Computed effects of sequence changes in a helical minibinder against a DUF2249 domain

The target was a DUF2249 domain-containing protein from Colwelliaceae, and the sequence used may be only one domain of it. The binder was a helical minibinder of 92 residues. Every structure, contact and outcome described here was computed, and none was measured in a laboratory.

Target sequence: MQQVDLNVSELEPPEPMTKVLTALAQLQPWQYLKVFHRREPFPLYEKLAQAGWAYQCQRIKENQFNIYIYRQTDHDKFRQQLSQHLNQKYSDL

Starting binder sequence: MSEDEILAKIIVKMMRKSPRFRDYLLSLSEEELREILRRDPSRLMYYISDDVDPEHVEIFMFMLMLYSPSESFSIIMEAIRYKREEIRREAQ

Backbone model:
Amino acid sequence: MQQVDLNVSELEPPEPMTKVLTALAQLQPWQYLKVFHRREPFPLYEKLAQAGWAYQCQRIKENQFNIYIYRQTDHDKFRQQLSQHLNQKYSDL
Amino acid sequence: MSEDEILAKIIVKMMRKSPRFRDYLLSLSEEELREILRRDPSRLMYYISDDVDPEHVEIFMFMLMLYSPSESFSIIMEAIRYKREEIRREAQ
């Protein structure tokens, strides 16, 4: 798995939405997107679900949100990669 | 050691590094944890301090994204049980 970072925290609407959608269009199958945002982008979530994207929001503090986005069809692949990582690096924990 | 056991132990390490995260998780009832996992798992990330190993934070985030709410519940409850026993032993 490879993380692609996108910081839209200082952008004004509609630029954050546009930047996220553009980045997703360029995302490779083994990549996921991490978006740095100043607020939770609820309007984005419906678009993501309709277009076949899974997402998870991490609220760090009042004005700092990280949104992780990956293709729903990659779910099993990412689950398997996490499993391999855990078994390879952490089996002796 | 199973993946679930590995994840639970990583969460215990995170609680050791972040008293704020530890106190938050220990404050939750089982029903509260289930509801958070079903509706807004990101709330579990809010209290993690910068002292926690970034790789552990990333693994926890992936667990919340990729595991079902019931799988995540089971793993977090095991971590909480480990930590409560650890605290009990240290209080002797």

In the modelled complex, the starting design placed helices 1, 4 and 5 against the target, with further contacts from the loop after helix 5 and from helix 6. Helix 1 lay near the target's C-terminal end, where binder Ile6 and Ile10 met target Tyr90, Leu7 met Leu86, and Lys9 and Lys13 met Leu93. Helix 5 supplied much of the rest. Its Glu55 paired with target Lys89 and hydrogen-bonded to His85 and Tyr90, while Phe62 sat among target Met1, Tyr32 and Leu82. Binder Met65 lay on target Gln56, Tyr68 and Tyr70, and Leu66 on Tyr70, His75, Phe78, Arg79 and Leu82. From helix 4, binder Ser42 hydrogen-bonded to the backbone of target Cys57. Binder Glu71, in helix 6, formed a salt bridge with target Arg79. Each mutant below is compared with the working design, meaning the best sequence reached by that point.

The first mutant combined two replacements, I6L in helix 1 and F62V in helix 5. It was expected to reduce affinity by a wide margin, so the starting sequence remained the working design. Ile6 had touched target Leu86 and Tyr90, whereas Leu6 kept only Tyr90. Phe62 had touched target Met1, Tyr32 and Leu82, and Val62 lost Tyr32. A likely reason is the loss of apolar contact, but the pair does not show which replacement mattered more.

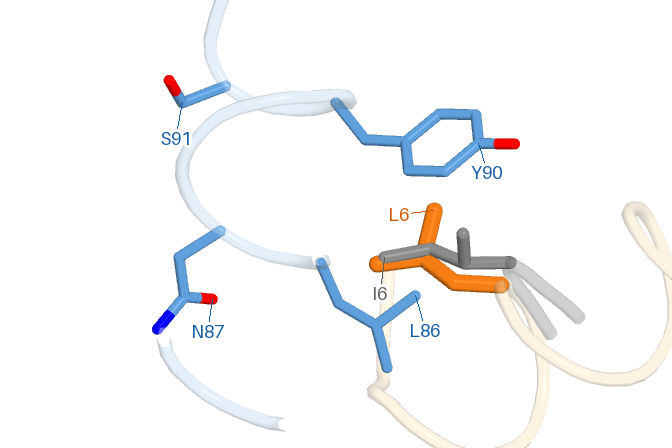
Close-up of I6L near target Leu86, Asn87, Tyr90 and Ser91, with the old side chain in gray, the new one in orange and the target's residues in blue. Throughout, dashed lines are the polar contacts of just the one model drawn; the text counts only contacts that most of the models share.

The next mutant carried H56F in helix 5. This replacement was expected to enhance affinity, and it was kept in the working design. Both His56 and Phe56 lay against target Tyr90, so the contact changed in character rather than in partner. Phenylalanine is larger and less polar than histidine, which probably suits the face of a tyrosine better. Elsewhere, binder Met1 gained contact with target Asp92, and Ile6 with Ser91.

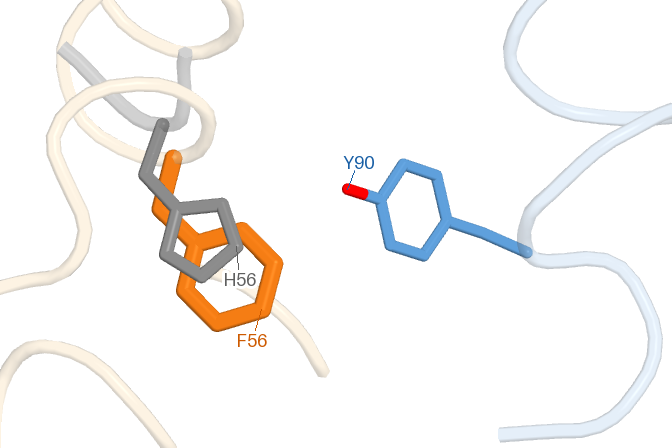
Close-up of H56F beside target Tyr90.

F56L then tested the same helix 5 position with an apolar side chain that has no ring. The mutant was expected to leave affinity about unchanged, and Phe56 stayed in the working design. Leu56 still lay against target Tyr90, and small contacts appeared elsewhere, including binder Ile59 with target His85. It seems that apolar bulk matters here more than aromaticity.

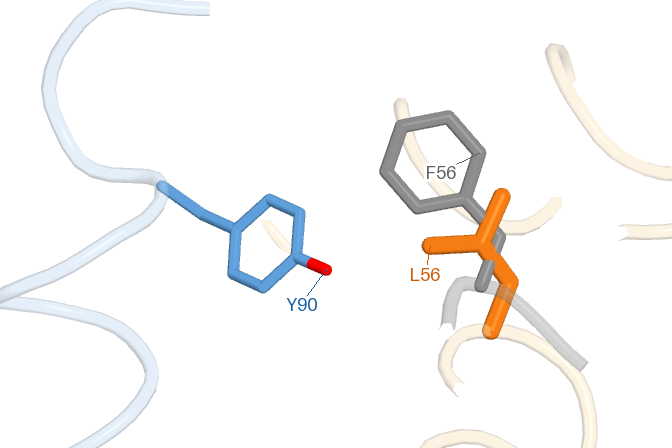
Close-up of F56L beside target Tyr90.

Two replacements came together in the next mutant: M1L in the N-terminal loop and M45L in helix 4. The pair was expected to enhance affinity, and both changes entered the working design. Met1 had touched target Ser91, Asp92 and Leu93, while Leu1 kept only Leu93. Residue 45 rested on target Gln58 before and after. These contacts do not explain the gain, and the credit cannot be divided between the two leucines.

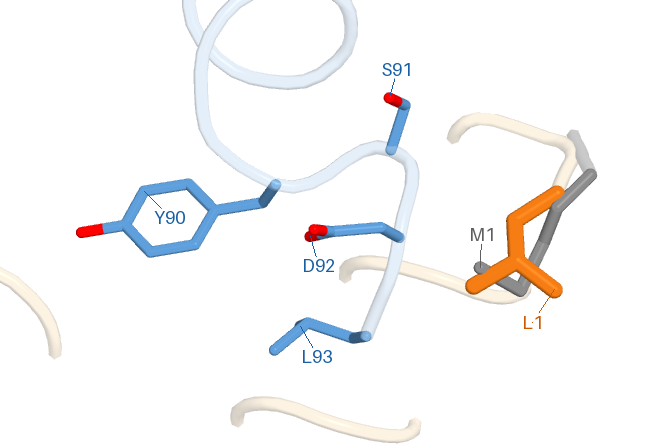
Close-up of M1L near target Tyr90, Ser91, Asp92 and Leu93.

M61F, in helix 5, was expected to reduce affinity, and the working design kept Met61. The methionine had touched target Gln56 and Tyr68, but Phe61 held only Tyr68. Nearby, binder Met65 lost target Gln56 and Leu66 lost His75, although Ser42 gained Gln58 and Ile59 gained His85. The bulky ring was probably harder to fit here than the slimmer methionine.

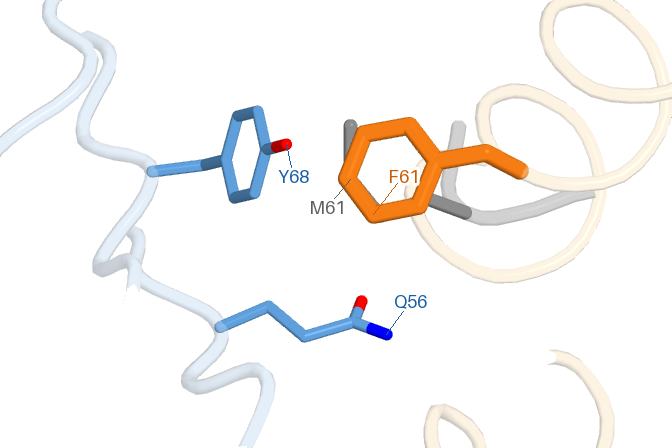
Close-up of M61F near target Gln56 and Tyr68.

With I6Y, the helix 1 position received a large aromatic side chain. This mutant too was expected to reduce affinity, and Ile6 was retained. Tyr6 kept target Leu86 and Tyr90 and added Leu93, so its own contacts increased. In exchange, binder Lys13 lost target Leu93, and Glu55 lost both its hydrogen bond to Tyr90 and its packing there. The larger side chain may crowd out neighbours that share this part of the target.

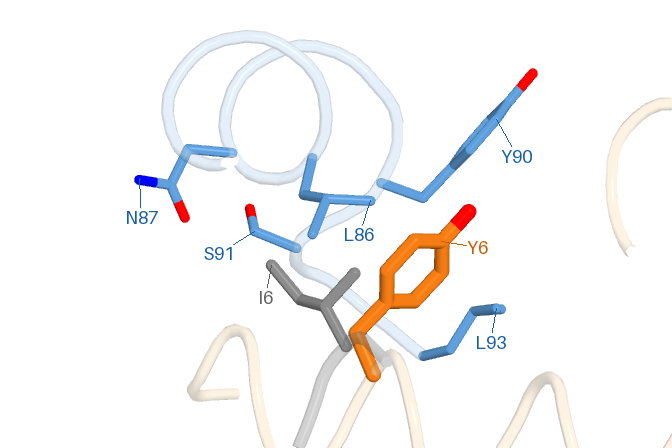
Close-up of I6Y near target Leu86, Asn87, Tyr90, Ser91 and Leu93.

The following mutant paired K9W in helix 1 with M65L in helix 5. It was expected to reduce affinity, and neither replacement was adopted. Trp9 still met target Leu93, as Lys9 had. Leu65 kept target Gln56 and Tyr70 and its backbone hydrogen bond to Tyr70, but it exchanged contact with Tyr68 for contact with Tyr55. Binder Lys13 also lost Leu93, and Leu66 lost His75. A shorter side chain at position 65 may reach Tyr68 less well, though the effect cannot be assigned to either change.

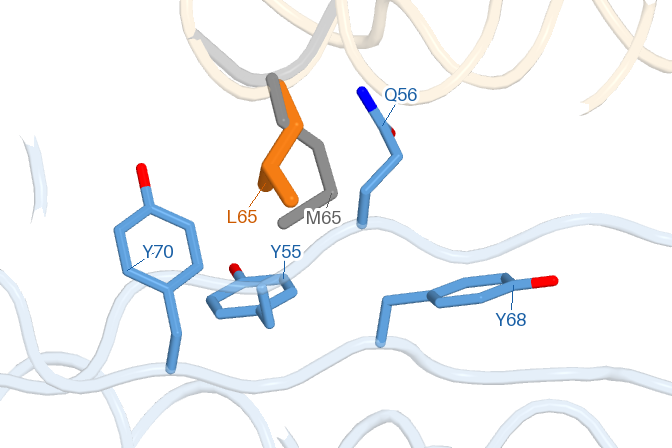
Close-up of M65L near target Tyr55, Gln56, Tyr68 and Tyr70.

Another pair joined L7A in helix 1 to M65Q in helix 5. This mutant was expected to reduce affinity greatly, and the working design was unchanged. Leu7 had rested on target Leu86, and Ala7 had no lasting contact with the target. Gln65 gained hydrogen bonds to the backbone of target Tyr55 and to Gln56, but lost its packing on Tyr68 and its backbone hydrogen bond to Tyr70. The new polar contacts apparently did not make up for the apolar contact lost across the two sites, whose effects remain entangled.

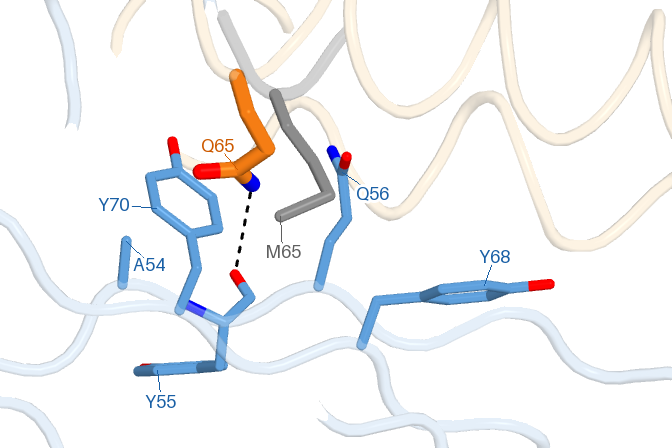
Close-up of M65Q near target Ala54, Tyr55, Gln56, Tyr68 and Tyr70.

Position 61 in helix 5 was revisited with M61R. The replacement was expected to enhance affinity, and Arg61 joined the working design. It kept contact with target Tyr68 and gave up the one with Gln56. Binder Ser42 gained target Gln56 and Gln58, and Ile59 gained His85, while Leu66 lost His75 and Leu82. A long, positively charged side chain probably suits this partly polar surface better than methionine.

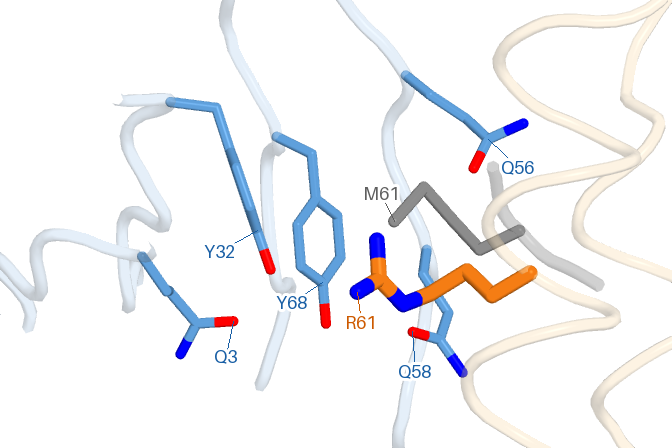
Close-up of M61R near target Gln3, Tyr32, Gln56, Gln58 and Tyr68.

L45F enlarged the helix 4 side chain that sits on target Gln58. It was expected to reduce affinity by a large margin, so Leu45 was kept. Phe45 still touched target Gln58, but binder Ser42 lost both its packing on Gln56 and its hydrogen bond to the backbone of Cys57. Ile59 also lost target His85. The extra size of the ring likely disturbed these neighbouring contacts.

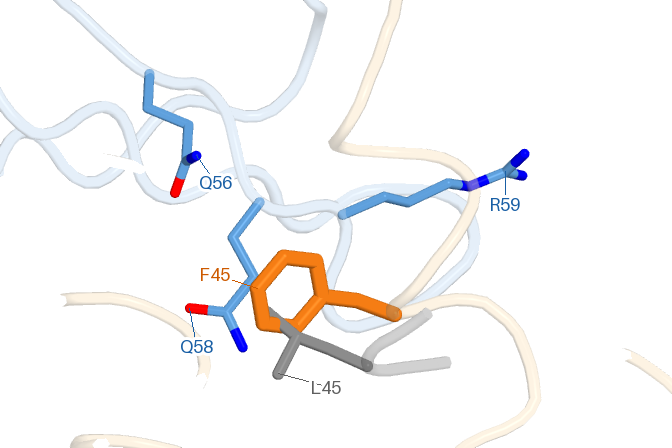
Close-up of L45F near target Gln56, Gln58 and Arg59.

In the L66Y mutant, a larger, more polar side chain replaced a leucine of helix 5. Affinity was expected to be greatly reduced, and the working design kept Leu66. Tyr66 held on to target Tyr70, Phe78 and Arg79, added Met1 and His75, and preserved the backbone hydrogen bond to His75. The only loss was binder Ile10's contact with target Tyr90. The contact list therefore does not account for so large a penalty, though the added bulk and hydroxyl group may fit poorly among these residues.

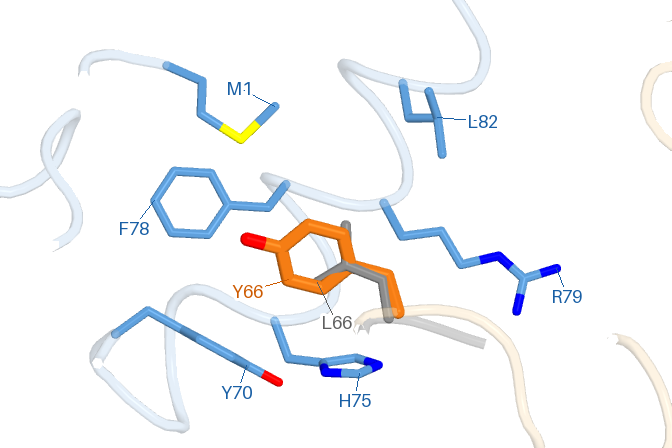
Close-up of L66Y near target Met1, Tyr70, His75, Phe78, Arg79 and Leu82.

R61N kept position 61 polar but made it shorter and uncharged. The mutant was expected to reduce affinity, and Arg61 stayed. Asn61 still touched target Tyr68 and gained hydrogen bonds to Gln56 through both its backbone and its side chain. Against that, binder Leu64 lost its backbone hydrogen bond to Gln56, Ser42 lost Gln58 and Phe62 lost Leu82. Polarity alone does not seem to be enough here, and the length and charge of arginine probably contribute.

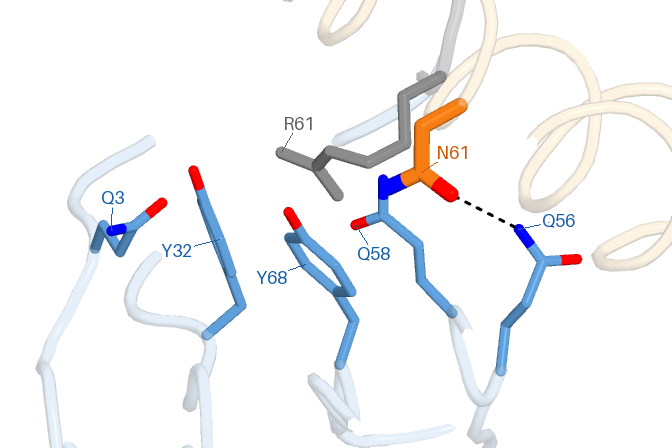
Close-up of R61N near target Gln3, Tyr32, Gln56, Gln58 and Tyr68.

The next mutant joined L1V in the N-terminal loop to E71R in helix 6. It was expected to leave affinity about the same, and neither replacement was carried forward. Leu1 had touched target Ser91 and Leu93, while Val1 made only marginal contact with Ser91. Glu71 had formed a salt bridge with target Arg79, and Arg71 instead placed a like charge close to it. That loss would ordinarily be unfavourable, so the even result is not explained by these contacts; compensation elsewhere or between the two changes is possible.

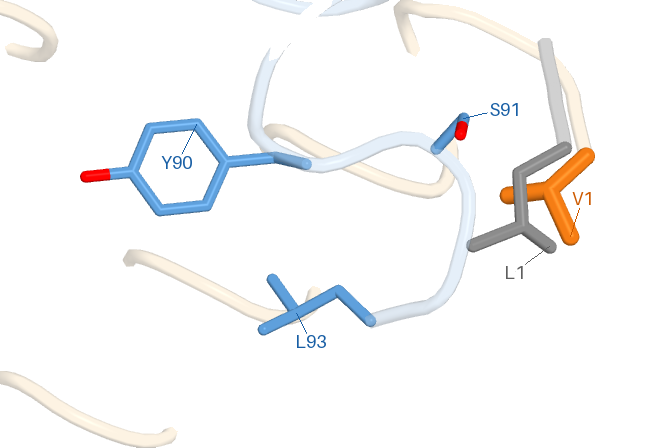
Close-up of L1V near target Tyr90, Ser91 and Leu93.

M63E introduced a negative charge on helix 5 at the margin of the interface. It was expected to reduce affinity, and Met63 was retained. Both the methionine and the glutamate only grazed target Leu82, and the one other change was a new backbone hydrogen bond from binder Met65 to target Tyr70. Placing a charge near an apolar leucine may carry a cost, but the contacts show little else.

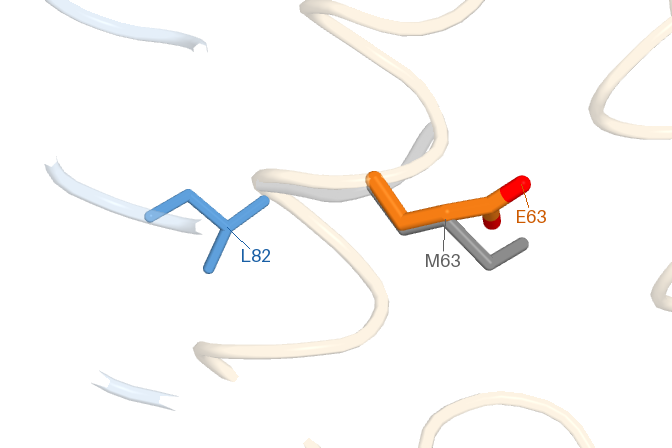
Close-up of M63E near target Leu82.

L7V shortened the helix 1 side chain that rests on target Leu86. Affinity was expected to stay much the same, and the working design kept Leu7. Val7 had only a faint contact with Leu86, and binder Ile59 lost His85. Meanwhile, binder Glu3 gained a salt bridge with target Arg79, and Arg61 a hydrogen bond to Tyr68. Valine is still apolar, and these gains may have offset its smaller size.

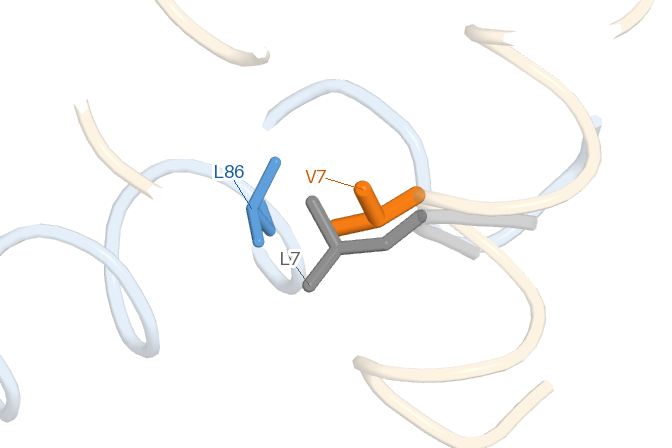
Close-up of L7V near target Leu86.

F56V returned to the helix 5 position facing target Tyr90. This replacement was expected to reduce affinity, and Phe56 was kept. Phe56 had lain firmly against the tyrosine, whereas Val56 only skimmed it. Valine is apolar but small, so it probably covers too little of the ring.

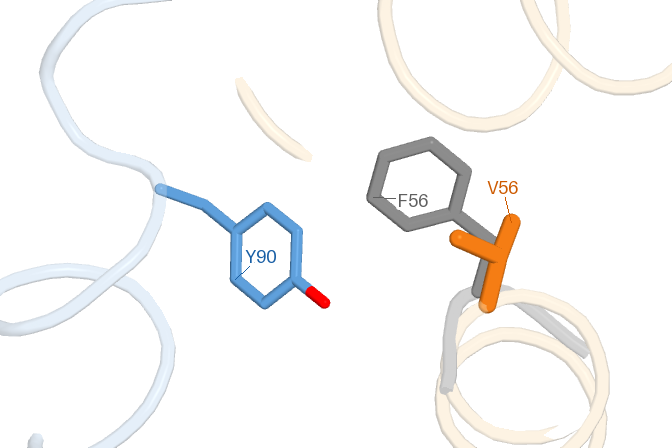
Close-up of F56V beside target Tyr90.

Y67D replaced an aromatic residue with an acidic one in the loop after helix 5. The mutant was expected to reduce affinity, and Tyr67 remained. Asp67 still touched target Arg79 and formed a salt bridge with it, as did binder Glu3, but Glu71 lost its own. Much of the new charge pairing thus replaced an existing one, and it probably did not repay the loss of the large tyrosine side chain.

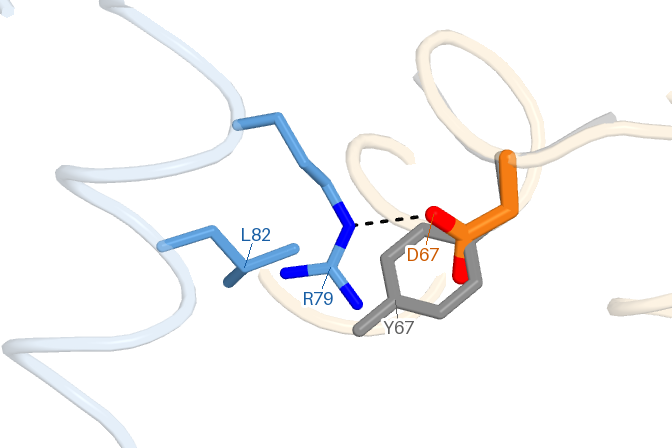
Close-up of Y67D near target Arg79 and Leu82.

L64V trimmed a helix 5 leucine whose listed contact with the target came from its backbone. It was expected to reduce affinity by a large margin, and Leu64 was kept. Val64 preserved the backbone hydrogen bond to target Gln56. Around it, however, binder Ser42 lost packing on Gln56, Leu45 lost Gln58 and Ile59 lost His85, while Ser42 gained a hydrogen bond to the backbone of Arg59. The smaller side chain may support its neighbours less well, although the contacts do not show this directly.

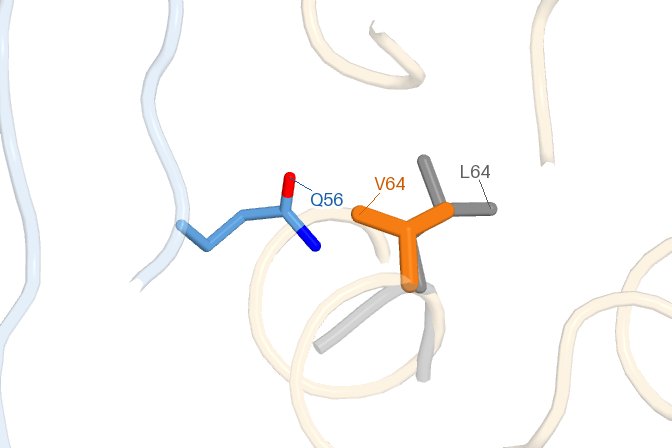
Close-up of L64V near target Gln56.

The best design overall was therefore the one carrying M1L, M45L, H56F and M61R. Compared with the starting design, it was expected to enhance affinity by a large margin, and its modelled interface was a confident one.

Final binder sequence: LSEDEILAKIIVKMMRKSPRFRDYLLSLSEEELREILRRDPSRLLYYISDDVDPEFVEIFRFMLMLYSPSESFSIIMEAIRYKREEIRREAQ

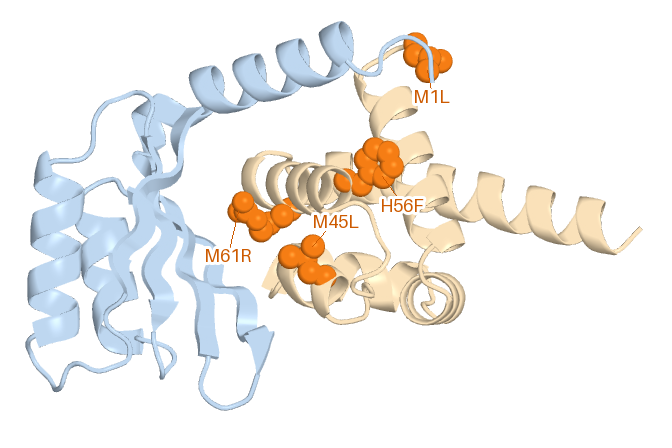
The whole final complex, with the target in pale blue, the binder in pale orange and the side chains that differ from the start shown as orange spheres.

Taken together, the predictions favor a binder that covers the target's C-terminal end with apolar side chains. Opposite target Tyr90, position 56 wants apolar bulk: phenylalanine and leucine were predicted to be about equal, while histidine and valine fell behind. At position 6, isoleucine was favored over the bulkier tyrosine; leucine was tried only alongside F62V, so its own effect is unknown. Position 7 accepted valine in place of leucine, whereas alanine appeared only in a poor pair.

Along helix 5, the predictions favor a long, positively charged side chain at position 61, beside target Tyr68, over methionine, phenylalanine or asparagine. Leucine is preferred at position 66, among target Tyr70, Phe78 and Arg79, and at position 64, even though the latter's side chain has no listed target contact. Methionine at 65 and phenylalanine at 62 remain sensible choices, but their alternatives were tested only in combinations. On helix 4, position 45 favors leucine over phenylalanine beside target Gln58, while its advantage over methionine rests on a paired change.

Near target Arg79, an added acidic residue should not come at the expense of Tyr67, since the arginine already has a partner in Glu71. How much that partner matters is uncertain, because its reversal was tested only together with L1V. The main things to avoid are oversized rings at positions 6, 45, 61 and 66, a negative charge at position 63 near target Leu82, and trimming at positions 56 and 64. New hydrogen bonds or a longer contact list did not by themselves predict a better design.